The target was a DUF2442 domain-containing protein from Pseudomonas viridiflava.

Target sequence: MDSITEQDIAKAEGRMNERLKTGPYAVEAHYDRRVSRIIIVLNSGVELAIPPGSVEGLSDVRPDQLDNIEVSPSGLGLHFPELDADLYVPALLEGVLGSHSWMARQLGTKGGA

Starting nanobody (VHH), numbered sequentially along the chain: EVQVVESGGGLVQPGGSLRLSCAASGFTFGDNDVSLGWYRQAPGNQHERVAIIHFFGSTKYPDSVKGRFTISRDNAKNTGYLQMNSLKSEDTAVYYCAAKDFLSAGTTYWGQGTQVTVSS

Structure prediction before any mutation:
């Protein structure tokens, strides 16, 4: 009798529920044109202010494409409907704004020796 | 272990139908914190996304499949689906499901693919 898949699901669900109880999550997000920043309000009250140009999938966009940010039910995901782009909120706290290759390009590692 | 596995591919005649399944393990589709997509790649071509269902249930399709393909998911079975109708030879490709789970650090999990062949 193989129940490994059912046990794996139960373990993953337990770990997901614990993460929701103890980790940061967004309660609100919007684009603030005055400072040209995506503002993310966390459950702690901390606000993140992120320039769109530094984020993979959000560079070279018009401000109106950032107007209707959707916050996932858990508060861990942000969706930008006009751009079909997603952000993972806890990664933003660690400065992870895109894939490995994107981050390398943003940090200028292609330059001289 | 976290993974998604596709099934339901096969050989079908033009005009036929197939339903692909994407079974998830090690995570749950849960409270709509998962975005699920289907992609395809034919030899010599780039990947094309053919369907996506977002965490609020909205869907998007490219014009090449709109009206013929329908993405859905059954959270109780932890499984996503792609219903493909009115299949054409140009739909021949390997089909991949990809799940982005925000409760698992926003990671995208790709399956190994299932072959769909539409041929007379």
């Amino acid at each position: 009798m193989d129940s490994i898949t059912e046990q794996d699901i139960a373990k993953a669900e337990g770990r997901m529920n614990e993460r929701l109880k103890t980790g940061p999550y967004a309660v609100e997000a919007h684009y603030d044109r005055r400072v040209s920043r995506i503002i993310i309000v966390l459950n702690s009250g901390v606000e993140l202010a992120i320039p769109p140009g530094s984020v993979e999938g959000l560079s070279d966009v018009r401000p109106d494409q950032l107007d209707n940010i959707e916050v996932s039910p858990s508060g861990l995901g942000l969706h930008f409907p006009e751009l079909d782009a997603d952000l993972y909120v806890p990664a933003l706290l660690e400065g992870v704004l895109g894939s490995h290759s994107w981050m390398a390009r943003q940090l200028g590692t292609k330059g001289g020796a | 272990e976290v993974q998604v596995v596709e099934s339901g591919g096969g050989l079908v005649q033009p005009g036929g139908s197939l339903r692909l399944s994407c079974a998830a393990s090690g995570f749950t589709f849960g409270d709509n914190d998962v975005s699920l997509g289907w992609y395809r790649q034919a030899p010599g071509n780039q990947h094309e996304r053919v369907a996506i269902i977002h965490f609020f249930g909205s869907t998007k399709y490219p014009d090449s499949v709109k009206g013929r393909f329908t993405i859905s998911r059954d959270n109780a079975k932890n499984t996503g689906y792609l219903q493909m109708n009115s299949l054409k030879s140009e739909d021949t490709a390997v089909y991949y499901c990809a799940a982005k789970d925000f409760l698992s650090a926003g990671t995208t999990y790709w399956g190994q693919g299932t072959q769909v062949t539409v041929s007379s």

Nothing was measured in the lab: every structure and every effect came from computational prediction.

In the first trial, F27→L/F102→L, taken as a pair, was predicted to disfavor binding relative to the starting design, which remained the current lead. The binder's F27, in CDR1, had made no lasting contact, whereas F102, in CDR3, had rested against target L76, G77 and D86. The variant could not be placed reliably on the target, and the trial did not separate the substitutions.

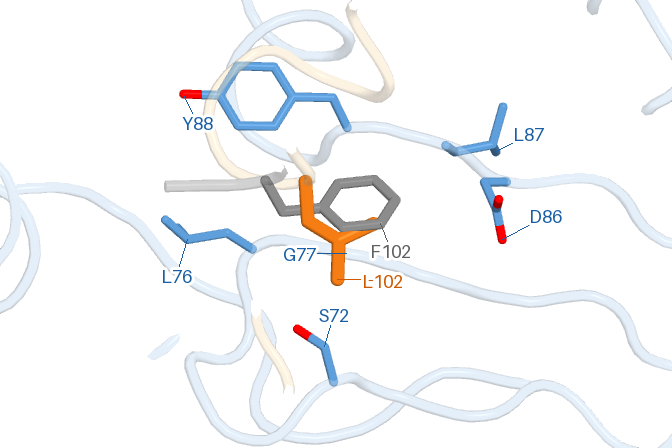
F102→L overlaid on the earlier pose, with the old side chain gray, the new one orange and target residues, including L76, G77 and D86, blue. Here and below, any dashes link polar atoms that lie close in one sampled model; the text goes by what most predictions agree on, which may be fewer bonds.

Given D31→W in CDR1, the variant was expected to roughly equal the current lead in binding. D31 had no steady partner, and the tryptophan only grazed target P73 in a shifted pose. Its large ring apparently found little surface to cover, and it was not kept.

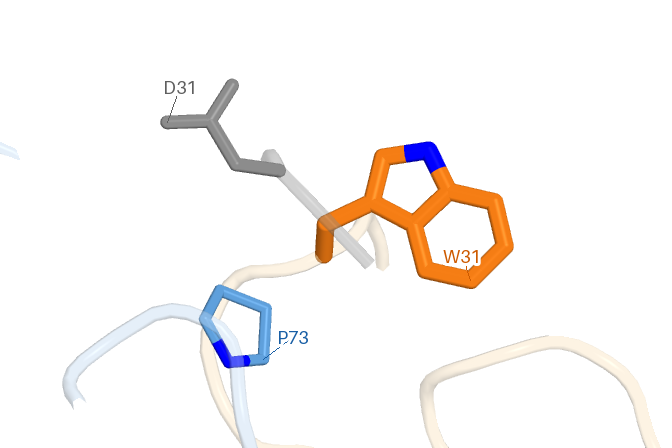
D31→W beside target P73.

The binder with D33→Y in CDR1 was predicted to bind less avidly than the current lead. D33 had lain against target S74, hydrogen-bonding to its side chain and backbone and to target S72. The variant gave no dependable pose, but a bulky phenol seemed a poor substitute for a compact carboxylate at this serine loop.

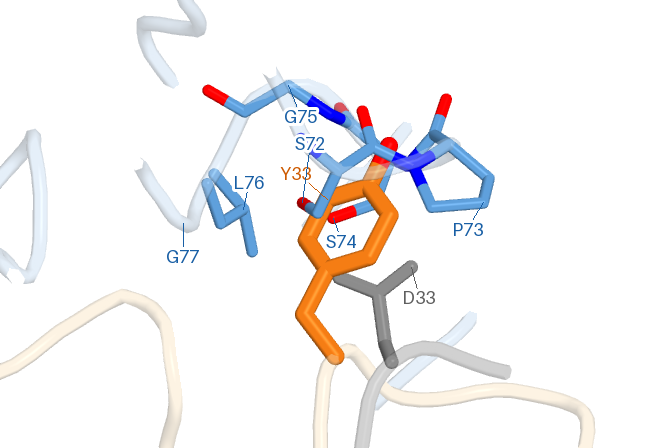
D33→Y overlaid on the earlier pose, near target S72, P73 and S74.

With F102→L alone, the binder's modelled hold on the target loosened. No trustworthy pose showed whether leucine could take over the ring's contacts with target L76, G77 and D86. This substitution was thus enough to do harm without F27→L, suggesting that the site needed more than hydrophobicity.

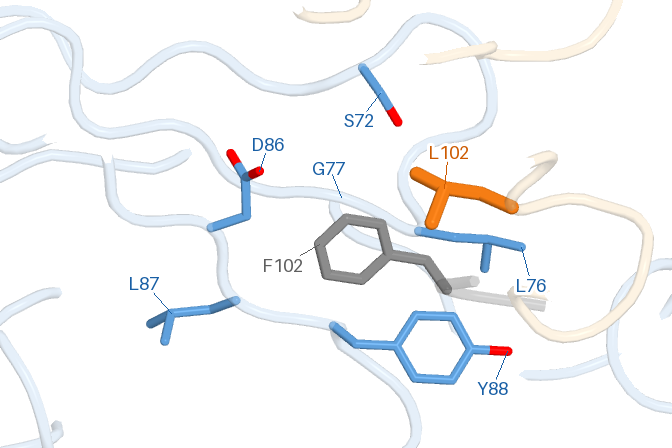
F102→L among target L76, G77, D86 and Y88.

Bearing K100→H/F102→N in CDR3, the binder was computed to bind less strongly. K100 had lain against target D86, which F102 also touched, and the variant's placement was uncertain. The pair removed both a positive charge near an acid and a nonpolar ring, so either loss could have mattered.

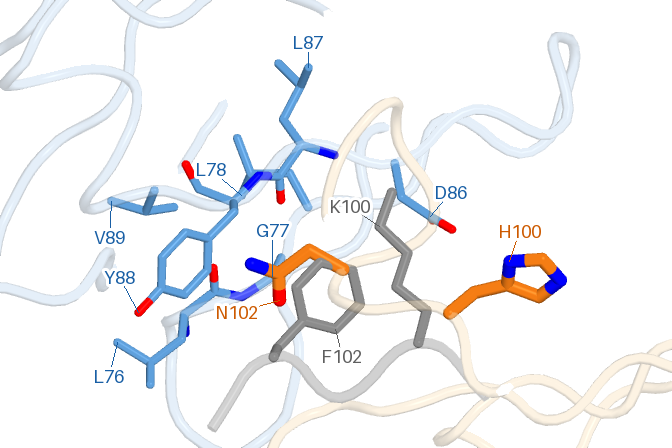
K100→H/F102→N overlaid on the earlier pose, near target L76, G77 and D86.

Taken on its own, G26→F in CDR1 appeared about binding-neutral in the prediction. The glycine had no regular contact, while in a shifted pose the phenylalanine met target D8 and its backbone hydrogen-bonded to target R15. These contacts outside the main site brought no evident gain, and the substitution was dropped.

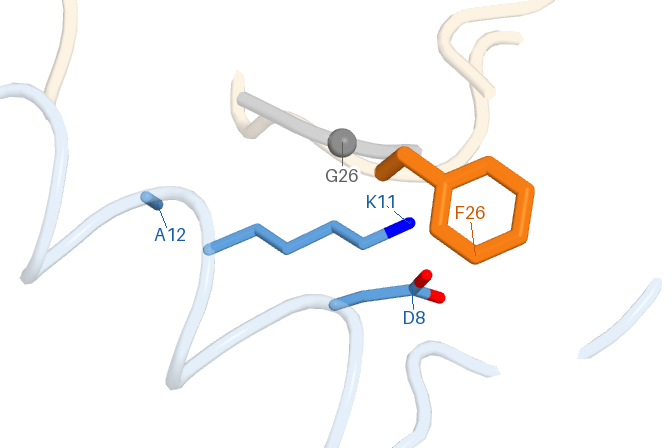
G26→F near target D8, K11 and A12.

Given D33→E/F102→L, the variant was expected to fall short of the current lead in binding. No convincing pose replaced the old contacts with target S72 and S74 or with target L76, G77 and D86. Glutamate kept the charge on a longer side chain, but since F102→L was already unfavorable alone, its own effect stayed unknown.

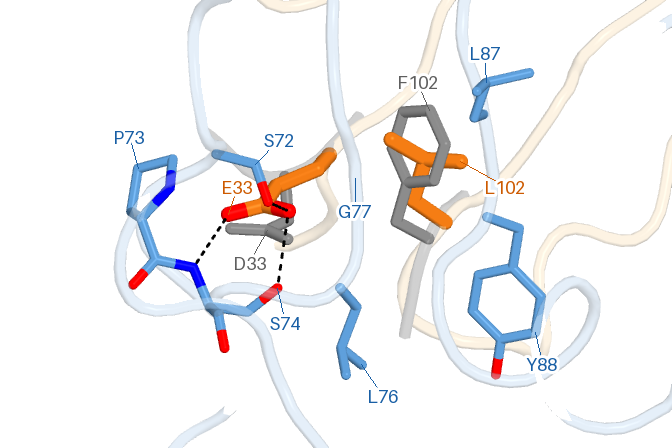
D33→E/F102→L with target S72, S74, L76 and G77.

The binder with H54→Q in CDR2 was predicted to bind about as avidly as the current lead. Like the histidine, glutamine sat against target H79, and it added a hydrogen bond there. The pose moved, bringing binder N32 onto target P73. The extra contacts yielded no clear advantage, so H54 stayed.

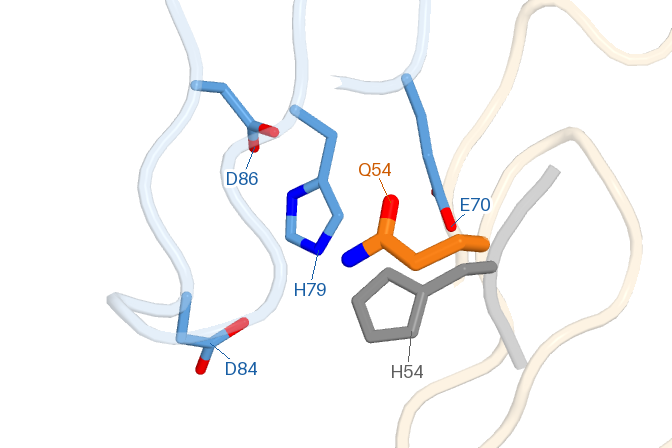
H54→Q with target E70, H79, D84 and D86.

Once G106→Y was present in CDR3, the binder's predicted hold loosened. G106 had only brushed target Y88, and the variant had no reliable pose, so the contacts did not explain the result. The loop may have lacked room for tyrosine or needed glycine's backbone freedom.

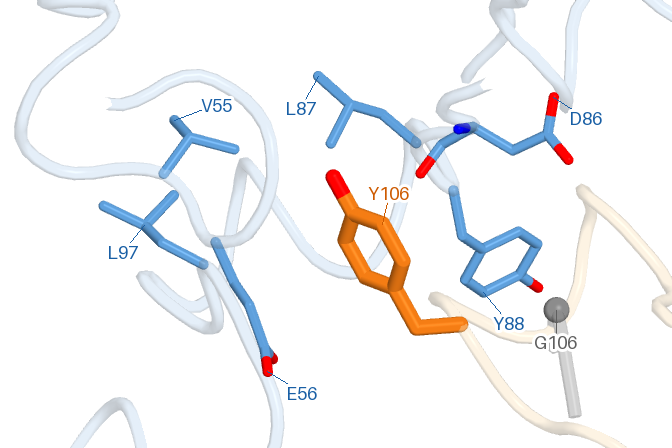
G106→Y overlaid on the earlier pose, near target D86, L87 and Y88.

Bearing D33→S, the binder was modelled as binding less strongly. Its placement was too uncertain to tell whether any hydrogen bonds to target S72 and S74 survived. With small serine and large tyrosine both unfavorable, aspartate's charge and hydrogen-bonding geometry seemed a better explanation than size alone.

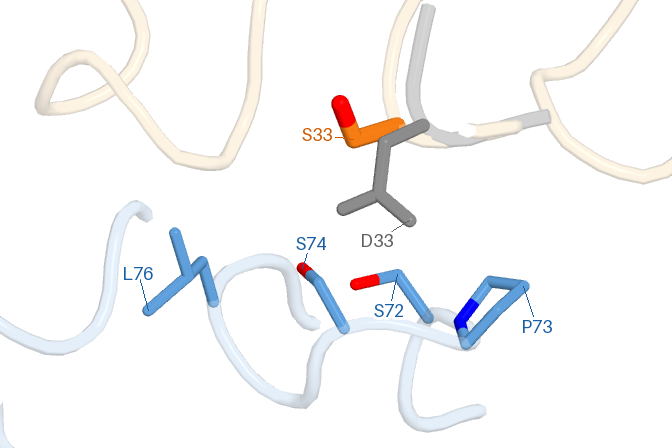
D33→S overlaid on the earlier pose, beside target S72 and S74.

By itself, F102→I was predicted to disfavor binding. The variant did not settle into a credible pose over target L76, G77 and D86, where the ring had been. Isoleucine, like leucine, offered a branched hydrocarbon, which probably covered this patch less well than a flat aromatic face.

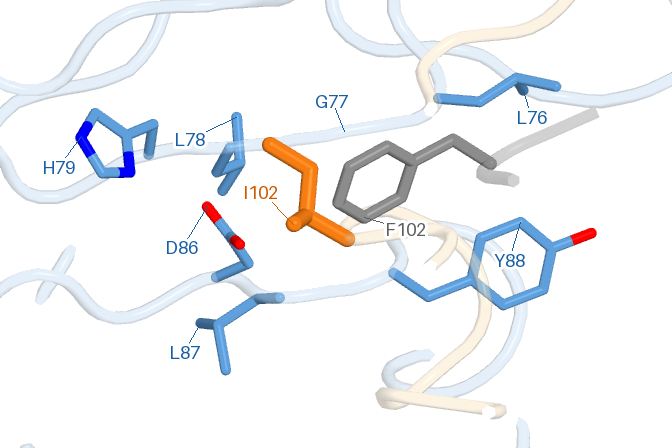
F102→I overlaid on the earlier pose, among target L76, G77, D86 and Y88.

Given F102→S, the variant was expected to trail the current lead in binding. Serine had little surface to replace the ring against target L76, G77 and D86, and again no firm pose emerged. The starting design was still the current lead.

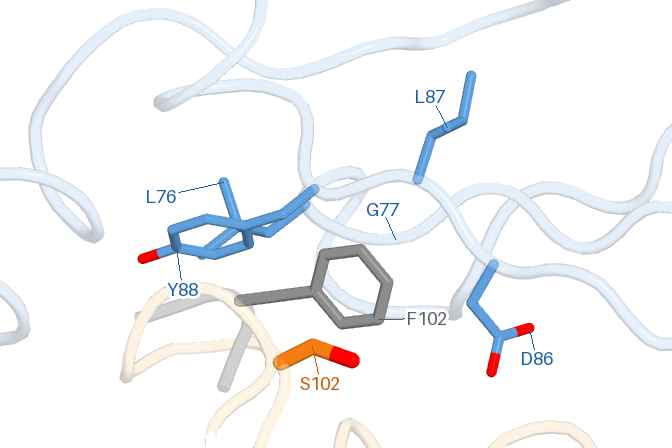
F102→S with target L76, G77, D86 and Y88.

The binder with H54→G was predicted to bind far more avidly, and it became the current lead. Histidine had pressed against target H79, whereas glycine only skimmed target E70 and H79. The binder repositioned: its S35 and Y39 gained hydrogen bonds to target D86 and D84, respectively, and its I52 came against target H79, while its K60 lost a hydrogen bond to the backbone of target P81. Since the similarly sized glutamine had made little difference, removing bulk plausibly let the surrounding surface seat better.

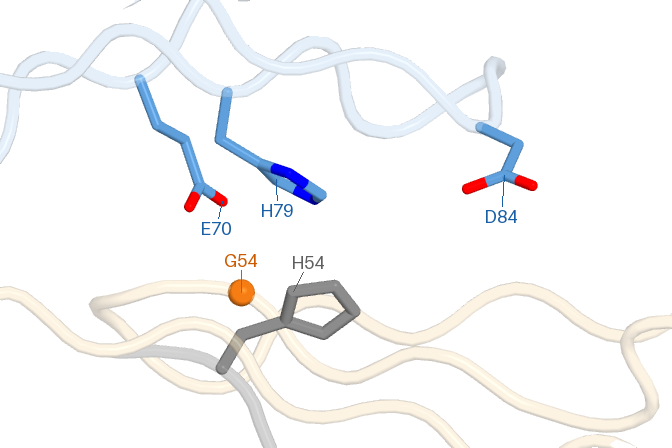
H54→G near target E70, H79 and D84.

With F56→G/T107→Y added to this lead, the modelled hold loosened, and neither substitution was kept. In CDR2, F56 had covered target E70 and P73, while glycine offered only a backbone hydrogen bond to E70. Position 107 in CDR3 had no steady contact before or after. In the altered pose, binder S58 reached target E70 and P81 and binder K100 formed a salt bridge with target D86, but the hydrogen bonds from binder S35 and Y39 disappeared. The missing ring was a plausible cause, though it was not tested alone.

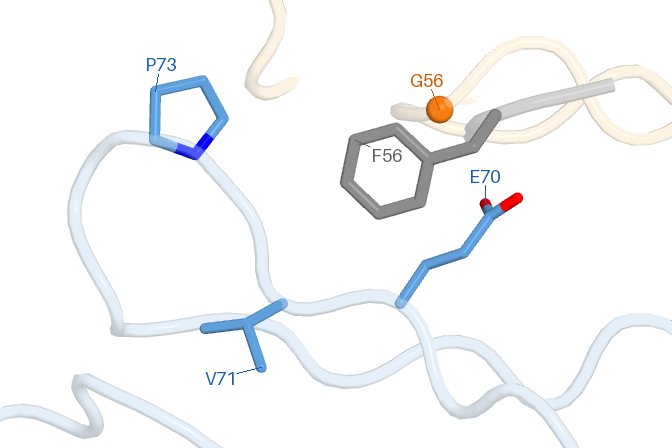
F56→G beside target E70, V71 and P73.

Bearing I52→Q in CDR2, the binder was computed to bind more strongly, and the substitution joined H54→G in the current lead. Isoleucine had leaned on target H79, while glutamine made only glancing contact with target H79, L83 and D84. Those contacts did not account for the gain, although an amide may have suited the polar surroundings better than a hydrocarbon.

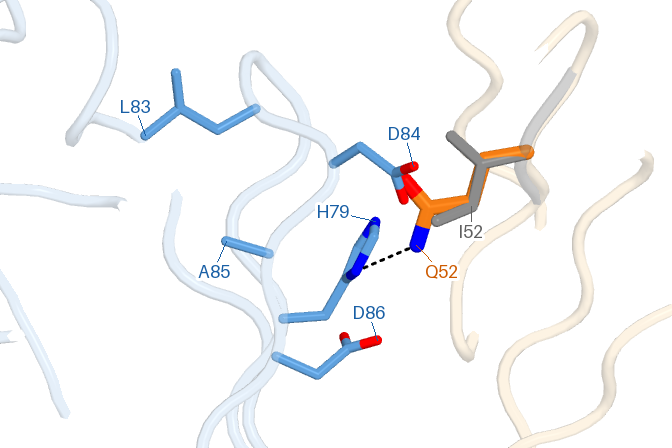
I52→Q with the old binder overlaid on the new pose, near target H79, L83 and D84.

Taken together, D33→Q/S35→R in CDR1 was predicted to disfavor binding heavily. Q33 still touched and hydrogen-bonded to target S74, but lost the bonds to that residue's backbone and to target S72. R35 traded serine's hydrogen bond with target D86 for salt bridges to target D84 and D86, plus packing and a hydrogen bond at target H79. Binder K100 also gained a salt bridge to target D86, while binder F55 lost touch with target V71. The new charge pairs apparently could not offset a poorer grip on the serine loop, crowding by arginine, or both.

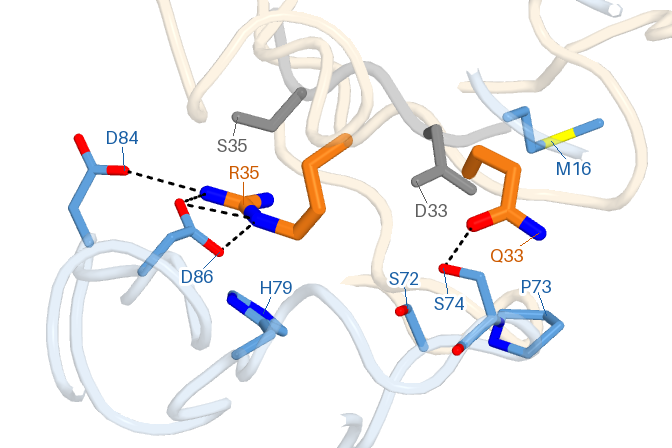
D33→Q/S35→R with target S72, S74, H79, D84 and D86.

Given F55→T in CDR2, the variant was expected to fall far short of the current lead in binding. F55 had spread across target E70, V71, S72, G77, L78 and H79, with its backbone hydrogen-bonded to E70. The variant could not be positioned with confidence, and threonine was probably too small and polar to fill that space.

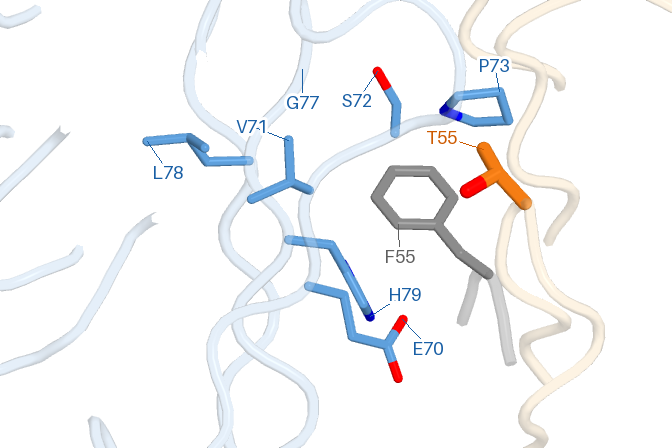
F55→T among target E70, V71, S72, G77, L78 and H79.

The binder with S35→T/F56→Y was predicted to bind more avidly than the current lead, and both substitutions were kept. T35 preserved the hydrogen bond to target D86 and, with its extra methyl group, also met target H79. F56 had by then touched only target P73, whereas Y56 lay along target E70, V71 and P73 and hydrogen-bonded to the V71 backbone. Each small addition seemed to extend an existing fit, but their contributions were not separated.

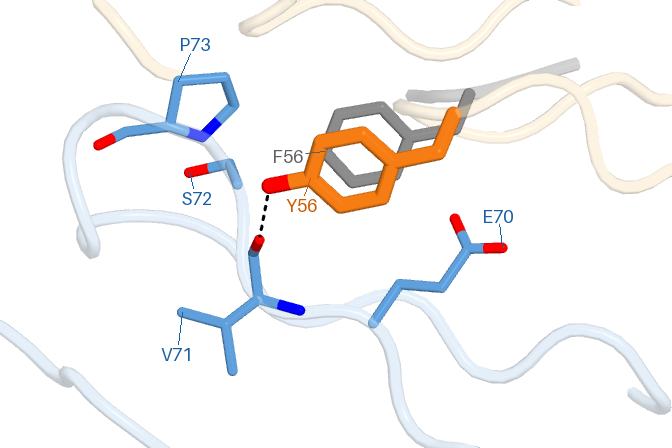
F56→Y beside target E70, V71, S72 and P73.

The best design overall carried S35→T/I52→Q/H54→G/F56→Y. It was predicted to bind far better than the start, with moderate confidence in its modelled interface.

Final sequence: EVQVVESGGGLVQPGGSLRLSCAASGFTFGDNDVTLGWYRQAPGNQHERVAQIGFYGSTKYPDSVKGRFTISRDNAKNTGYLQMNSLKSEDTAVYYCAAKDFLSAGTTYWGQGTQVTVSS

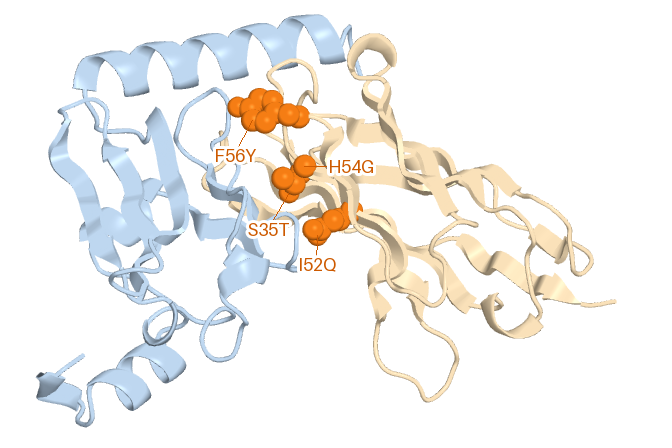
The whole final complex, with the target pale blue, the binder pale orange and the side chains that differ from the start as orange spheres.

For this target, the predictions favored aromatic packing surrounded by well-fitted polar groups. Binder F55 covered target E70 to S72 and G77 to H79, binder F102 covered target L76, G77, D86 and Y88, and binder Y56 combined packing around target P73 with a hydrogen bond to the target backbone. Aspartate was preferred at binder position 33, facing target S72 and S74. Near target H79, the favored binder residues were glycine at 54, glutamine at 52 and a small hydroxyl-bearing side chain at 35. In the final model, Q52 lay against target H79 and hydrogen-bonded to the backbone of target P81. The target's acids had polar or basic partners: E70 with binder S58, E82 with binder K60, D84 with binder Y39 and R49, and D86 with binder T35 and K100.

The predictions argued against giving up the binder's rings at 55 and 102, replacing D33, restoring bulk at 54 or putting tyrosine at 106. Glycine at 56 and arginine at 35 were also suspect, though each was seen only in a pair. Added hydrogen bonds and salt bridges did not reliably improve predicted binding, and the largest predicted gain came from removing a side chain.